The target is a DUF5666 domain-containing protein from Propionivibrio: MRSLLLNALCATVFAFSATTALAADVKMVGVVEKIQLAPDGKSAKATLKDNKSGNSVVLSIGDDETLDKFKDKRIQVGDEIRARFDDAGGNNQSKSFRKTAGC

The starting binder is a nanobody, with residues numbered sequentially rather than by an antibody scheme: DVQLQASGGGSVQAGGSLRLSCVASQNLFIFGMVGWYRQVPGSQRERVALIFNDDILYAGSVEGRFTISRDNAKNSIYLQMNNLKPEDSAVYYCRASGKSPYWGQGTQVTVSS

Structure prediction before any mutation:
């Protein structure tokens, strides 16, 4: 029952989230080249090599979920990531940072 | 270190056009992200236009009026701004990002009604 709601929610989000659909975020898929945790553990920078171009992009990470995955190595160098980030705030602020579905 | 020099700002009447240029001190093709951003005092900086690899993204308020381009041979990024409106008045910044983001110093665009 809850899993069905999760699937419907995903479809609903991309179907009519017009208030946030203004292309505010940039999407990419890339392989982690580097992870740099800040000394306070409350932020990190992750370098992704873009799969399409081979160019490297540095993302700023500030969400606890992703930071915990860096700390316990659920995400590490060599992992392929589907990311979404805000490029306007100066530091490519990550909004989503997830390993690809290849499990 | 990479330096970006933005130019082409100025004053123009509503309905007019301006073309912004941004010249990089290093080879531009090493950057996967190049773009133009603007800021009005007291507000957060917003994306105007971005080239990310082969994708181009525009703010909804400028789509159809502004065109971003890059010329890797000249290490330059351009923003053609047509049909300018008073609400387009801002300081415009160019950005190039590879492993680190680099920002230009900004160029003022003022659109009078």
């Amino acid at each position: 029952m809850r899993s069905l709601l999760l699937n419907a929610l995903c479809a609903t989000v991309f179907a009519f989230s017009a208030t946030t659909a203004l292309a505010a975020d940039v999407k990419m898929v890339g392989v982690v080249e580097k992870i740099q945790l800040a000394p306070d553990g409350k932020s990190a920078k992750a370098t992704l090599k873009d799969n399409k171009s081979g160019n490297s992009v540095v993302l700023s990470i500030g969400d606890d979920e992703t930071l915990d995955k860096f700390k316990d190595k659920r995400i590490q160098v060599g992992d392929e990531i589907r990311a979404r980030f805000d490029d306007a705030g100066g530091n490519n602020q990550s909004k989503s940072f997830r390993k690809t579905a290849g499990c | 270190d990479v330096q970006l020099q933005a130019s082409g700002g100025g004053s123009v009447q509503a309905g007019g056009s301006l073309r912004l240029s941004c010249v990089a001190s290093q080879n531009l093709f090493i950057f996967g992200m190049v773009g133009w951003y603007r800021q009005v005092p007291g507000s957060q900086r917003e994306r105007v236009a971005l080239i990310f690899n082969d994708d181009i993204l525009y703010a909804g308020s400028v789509e159809g009026r502004f065109t971003i381009s890059r010329d890797n041979a000249k290490n330059s990024i351009y923003l053609q701004m047509n049909n300018l409106k008073p609400e387009d008045s801002a300081v415009y910044y160019c950005r190039a990002s590879g492993k680190s983001p680099y920002w230009g110093q900004g160029t003022q665009v003022t659109v009078s009604s």

None of these binders was made or assayed, and all structures and effects on binding are predictions.

Design 1. In the starting binder, our baseline, CDR2 residue L50 grazes the target's V26 and D87. What does L50N do?

Result: It is predicted to be harmful, and the binder can no longer be placed reliably. Leucine may support the neighboring interface in a way that polar asparagine cannot.

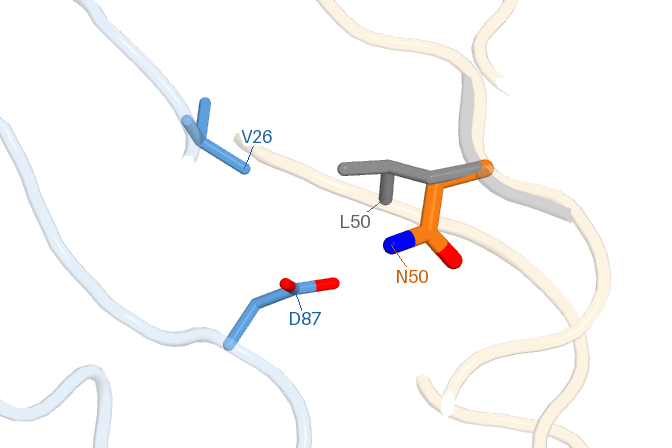
L50N overlaid on the baseline pose near target V26 and D87, with the old side chain gray, the new one orange and target residues blue. Throughout, dashed lines are the polar contacts of just the one model drawn; a bond that most other predictions lack is treated as absent in the text.

Design 2. Binder F52, in CDR2, rests against the target's V26 and M28, while G98, in CDR3, skims target residues S56, V57 and V58. How does F52S+G98D fare?

Result: The pair is predicted to destabilize the complex greatly, leaving its arrangement uncertain. Losing a ring from a hydrophobic patch is a plausible cause, but the aspartate could also contribute.

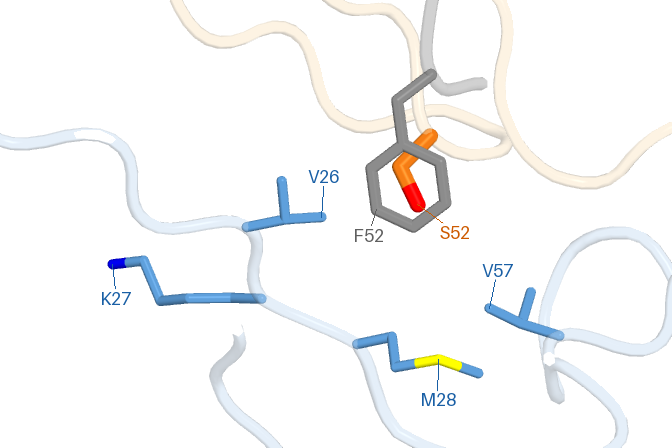
F52S beside target V26, K27, M28 and V57.

Design 3. What if F52A alone removes the ring that covers the target's V26 and M28?

Result: This is a poorer predicted binder, with no dependable pose. Alanine is nonpolar but short, which suggests that the patch needs bulk as well as hydrophobicity.

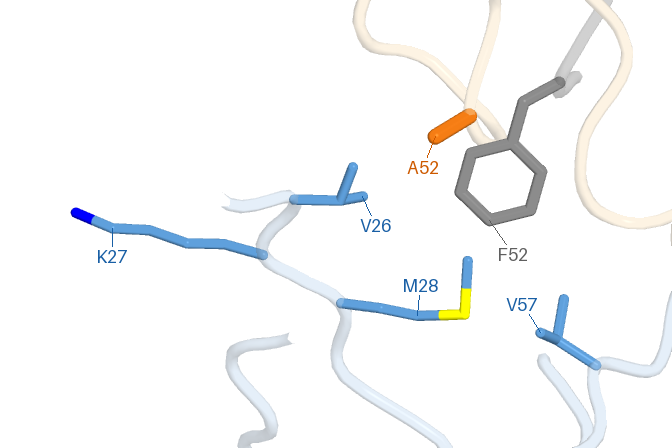
F52A beside target V26, K27, M28 and V57.

Design 4. Binder F29, in CDR1, has no consistent contact with the target. What follows from F29G?

Result: The substitution is predicted to be harmless but is not kept. Glycine only brushes the target's N55, and the ring apparently added little.

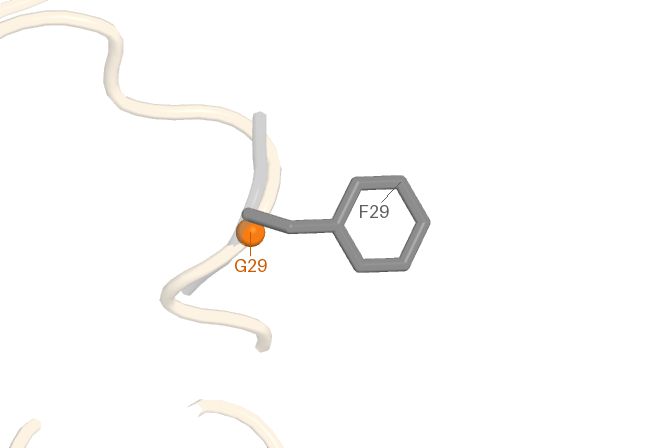
F29G, with no target residue close enough to draw.

Design 5. Binder M33, in CDR1, lies against the target's F85, and R95, in CDR3, hydrogen-bonds to the target's N92. What is the effect of M33L+R95D?

Result: A much weaker binder is expected, and no clear pose emerges. Aspartate may be repelled by the target's D87, and branched leucine may fit F85 less well than flexible methionine, but their effects cannot be separated.

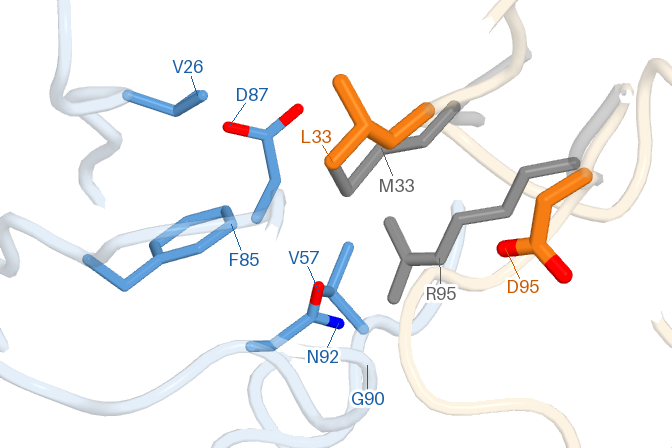
M33L+R95D overlaid on the baseline pose near target V26, V57, F85, D87, G90 and N92.

Design 6. Binder G98 lightly touches the target strand from S56 to V58. How does G98F compare?

Result: Predicted binding is about the same, so the baseline stays. The ring finds no lasting contact, although binder R95 gains a hydrogen bond to the backbone of target D87.

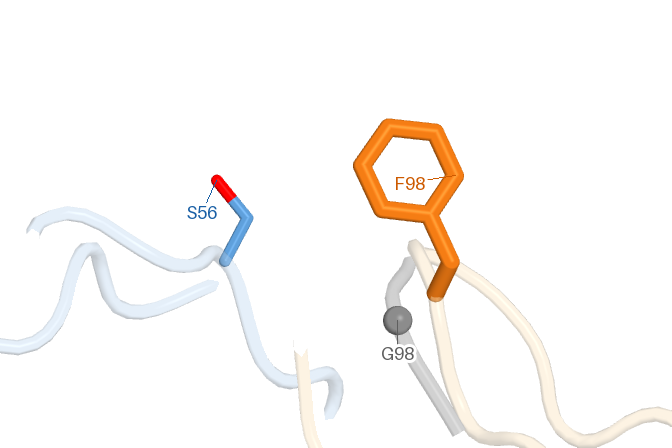
G98F beside target S56.

Design 7. Binder S97, in CDR3, just reaches the target's N92. What happens with S97F?

Result: It is predicted to destabilize the complex, and the binder's placement becomes uncertain. There is probably too little room here for a ring.

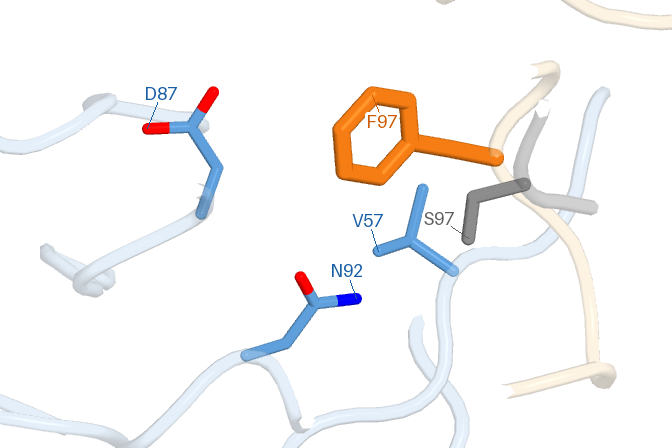
S97F beside target V57, D87 and N92.

Design 8. Binder K99, in CDR3, leans on the target's S56. What does K99H change?

Result: The substitution is predicted to be harmless and is not adopted. Histidine makes glancing contacts with the target's E33, T47, S56 and V58, so lysine's length and charge seem dispensable.

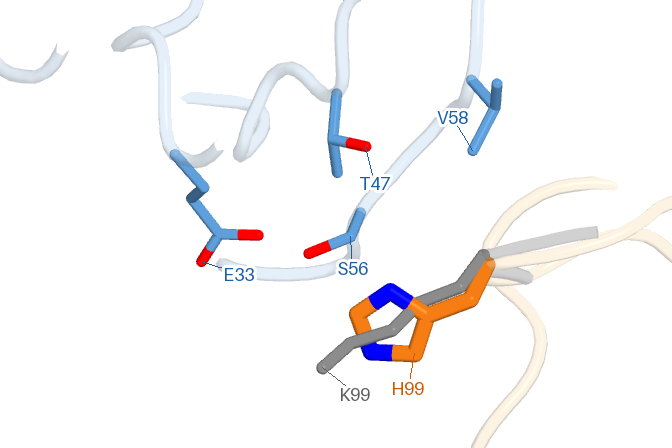
K99H beside target E33, T47, S56 and V58.

Design 9. Binder P101, in CDR3, makes faint contact with the target's G90 and N91. How does P101F fare?

Result: It is predicted to be helpful and becomes the baseline. The ring settles against the target's K45, V58, N91 and N92. Binder S97 gains a hydrogen bond to N92, and binder G98 forms a backbone-to-backbone hydrogen bond with V58, while binder N53 loses its packing against target S53. Phenylalanine probably covers surface that proline could not reach, and removing proline's constraint may help the loop meet the strand.

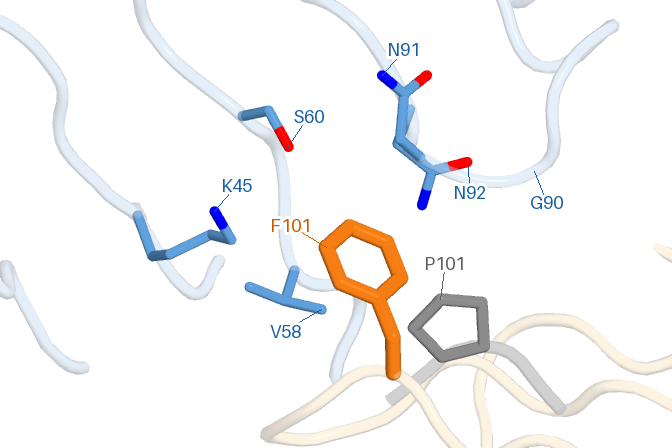
P101F beside target K45, V58, S60, G90, N91 and N92.

Design 10. Binder G98 now shares a backbone hydrogen bond with the target's V58. What does G98A do?

Result: Predicted binding hardly changes, and glycine stays. The bond persists, so a methyl group appears to fit without disturbing the backbone.

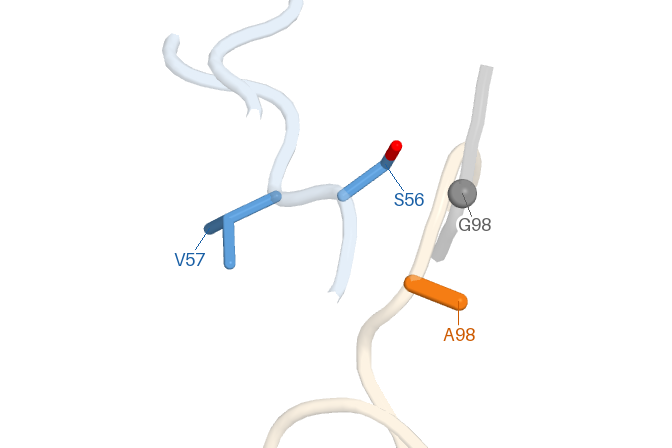
G98A beside target S56 and V57.

Design 11. What if G98Y puts a tyrosine at the position bonded to the target's V58?

Result: The design is expected to be a weaker binder and has no well-defined pose. Tyrosine may disturb the backbone pairing, but size alone is an incomplete explanation, since the starting binder tolerated phenylalanine here.

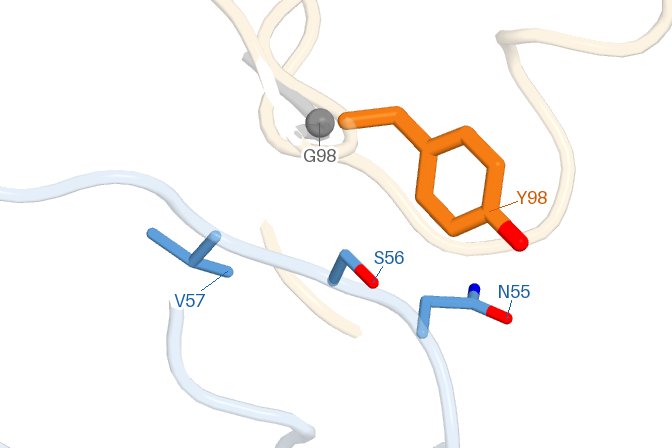
G98Y overlaid on the baseline pose near target N55, S56 and V57.

Design 12. Binder F52 covers the target's V26 and M28. Binder R95 now forms a salt bridge with target D87, hydrogen-bonds to N92 and the G90 backbone, and lies against G90. What follows from F52D+R95L?

Result: The pair is predicted to be very harmful, and the binder finds no reliable position. Aspartate brings charge to a hydrophobic patch, and leucine cannot make arginine's polar contacts. Both probably matter, in unknown proportions.

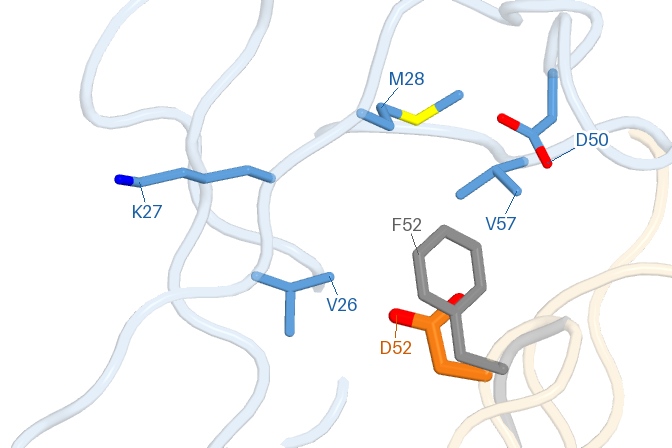
F52D overlaid on the baseline pose near target V26, K27, M28, D50 and V57.

Design 13. Binder G32, in CDR1, and G98 make backbone hydrogen bonds with the target's S56 and V58, respectively. How does G32S+G98F compare?

Result: Together they are predicted to be harmless, and the baseline is unchanged. Serine contacts target N55 and hydrogen-bonds to the S56 backbone, while phenylalanine only skims S56 and V58. The V58 bond disappears, as do binder M33's contact with target D87 and binder S97's bond to target N92. The serine may offset these losses.

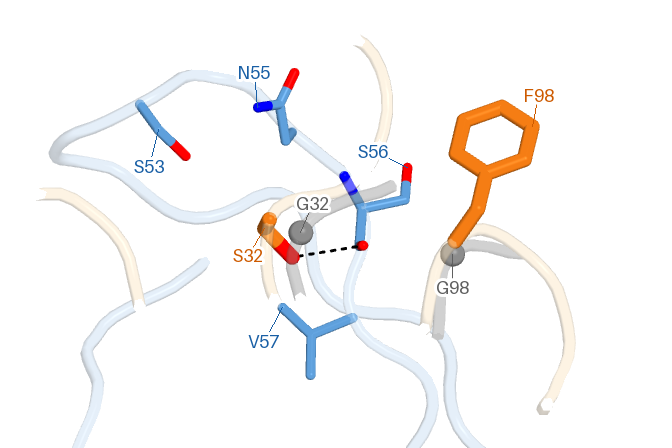
G32S+G98F beside target S53, N55, S56 and V57.

Design 14. What happens when G98K alone replaces the glycine paired with the target's V58?

Result: It is a poorer predicted binder. Lysine merely brushes the target's S56, V57 and V58, and the backbone bond is gone. Design 13 lost that bond without a net cost, so the contacts do not fully explain the decline.

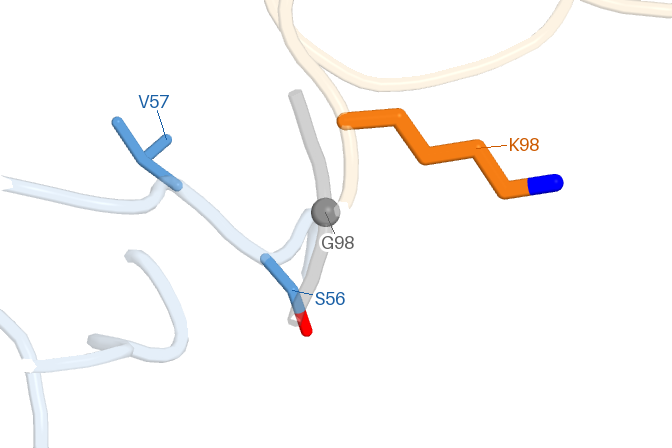
G98K beside target S56 and V57.

Design 15. The backbone of binder F31, in CDR1, hydrogen-bonds to the target's N55, and binder S97 bonds to the target's N92 and V58 backbone. What is the effect of F31Y+S97A?

Result: The pair is predicted to stabilize the complex, and both are carried forward. Tyrosine has no consistent contact, alanine only grazes N92, and binder M33 loses contact with target D87. Binder N53, however, regains its packing against target S53 and adds a hydrogen bond to N55. The contacts give no clear reason for the gain, and neither substitution can be credited alone.

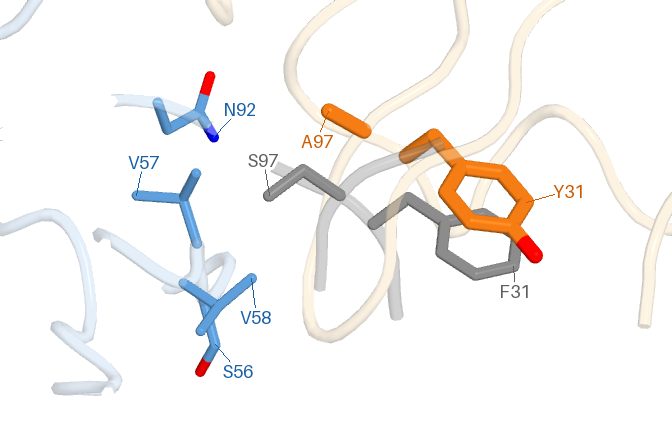
F31Y+S97A beside target S56, V57, V58 and N92.

Design 16. Binder N53, in CDR2, hydrogen-bonds to the target's D50, S53 and N55 and rests against S53. What does N53R do?

Result: A stronger binder is expected, and it becomes the baseline. Arginine forms a salt bridge with target D50 and lies along K52, despite their like charges. The pose shifts: binder F29 and G32 gain backbone hydrogen bonds to target N55 and S56, respectively, and binder M33 meets target D87 again. In the framework, Y37 loses its packing against target D87 and A88, and R47 loses its bond to the target's A24 backbone. The salt bridge and closer CDR1 fit probably outweigh these costs.

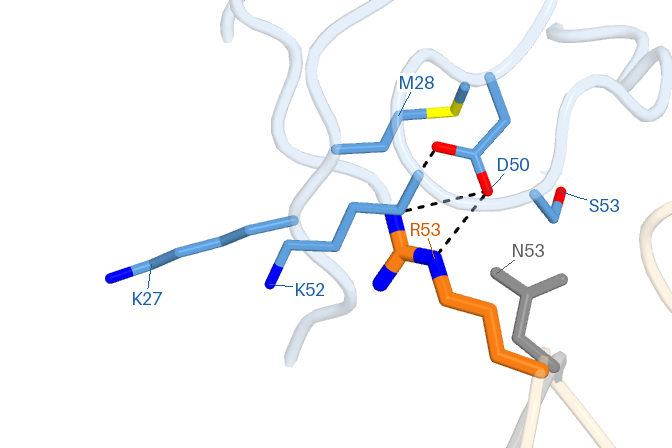
N53R beside target K27, M28, D50, K52 and S53, with the old binder overlaid on the new pose.

Design 17. Binder S100, in CDR3, lightly touches the target's V58. How does S100G fare?

Result: It is predicted to be harmless and is not retained. Glycine keeps the same faint contact, suggesting that the hydroxyl contributes little.

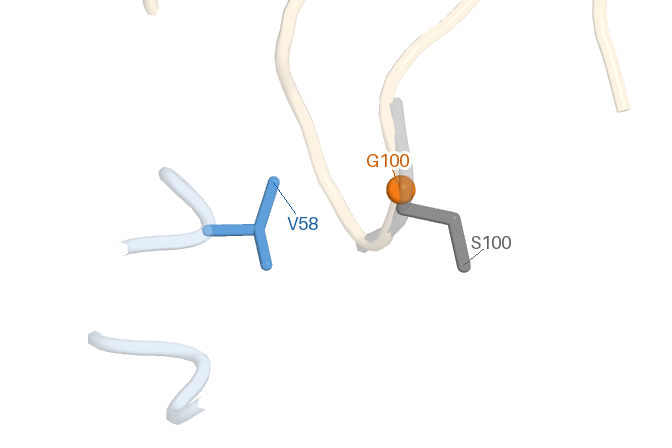
S100G beside target V58.

Design 18. Binder L50 grazes the target's D87, and binder F101 sits against the target's K45, V58, N91 and N92. What follows from L50A+F101K?

Result: This is a far poorer predicted binder, whose pose is unresolved. Lysine removes the ring and brings positive charge near K45, a likely penalty. Yet replacing L50 was also costly in design 1, so both may contribute.

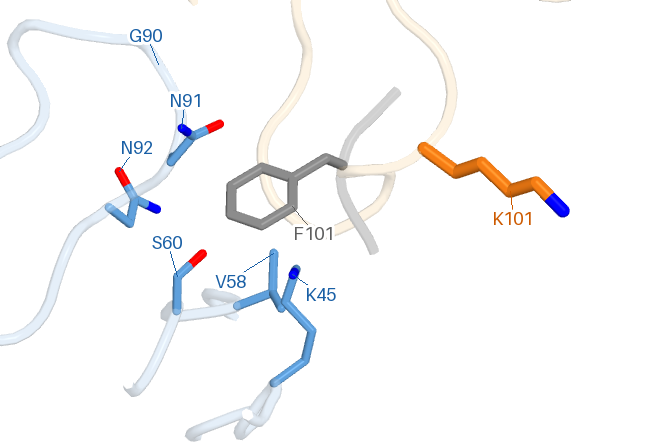
F101K overlaid on the baseline pose near target K45, V58, S60, G90, N91 and N92.

Design 19. In CDR1, binder I30 brushes the target's N55 and S56, and G32 shares a backbone hydrogen bond with S56. What is the effect of I30R+G32A?

Result: The pair is predicted to be helpful and is kept. Arginine only skims N55, and alanine makes no lasting contact. Binder Y31 now rests against target N55, and binder F52 reaches target V57 as binder M33 leaves it. Hydrogen bonds from the binder's F29 backbone to target N55 and from binder Y37 to the target's D87 backbone are lost. The benefit may come from repacking of neighboring rings, and cannot be assigned to either substitution.

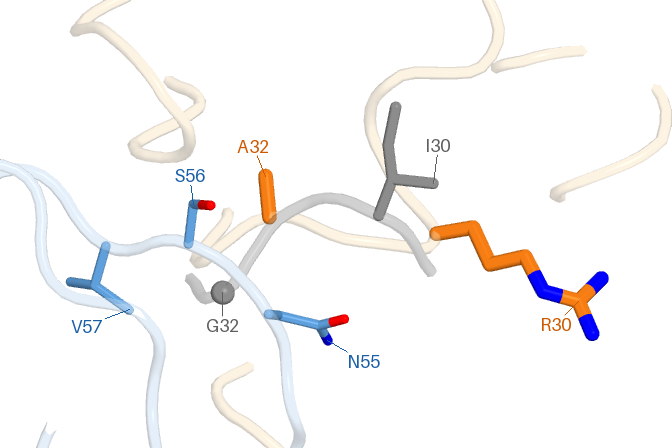
I30R+G32A beside target N55, S56 and V57.

Design 19 is the best overall. It carries I30R+F31Y+G32A+N53R+S97A+P101F and is a far better predicted binder than the start, with a confidently modelled interface.

Its sequence is: DVQLQASGGGSVQAGGSLRLSCVASQNLFRYAMVGWYRQVPGSQRERVALIFRDDILYAGSVEGRFTISRDNAKNSIYLQMNNLKPEDSAVYYCRAAGKSFYWGQGTQVTVSS

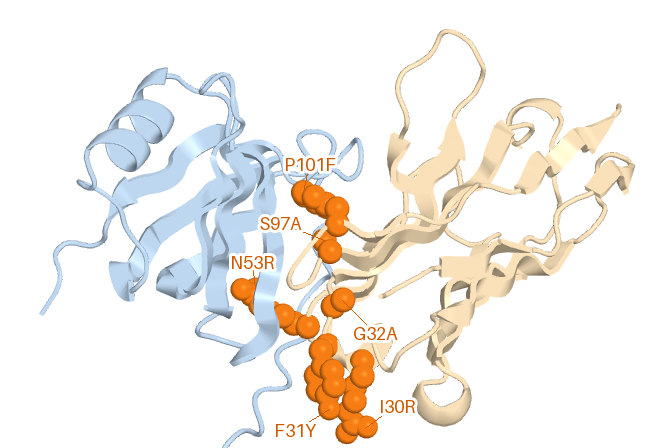
The whole final complex, with the target pale blue, the binder pale orange and side chains that differ from the start shown as orange spheres.

For this target, the predictions favor large hydrophobic side chains at two binder positions: F52 over the target's V26 and V57, and F101 against its K45, V58, L59, N91 and N92. They also favor arginine at binder position 53, paired with target D50. The modelled interface holds target D87 through salt bridges from binder R47 and R95 and a hydrogen bond from Y37. Binder M33 covers target F85, Y31 meets N55, and W103 lies against G90.

The predictions further favor keeping L50, a small residue at 97, and glycine or alanine at 98, where the backbone pairs with target V58. Binder positions 29, 99 and 100 tolerate the substitutions tried. The changes to avoid are shrinking F52, making L50 polar, placing a ring at 97, and putting tyrosine or lysine at 98. Replacing R95 or putting lysine at 101 also looks unfavorable, although each was tried only alongside another substitution.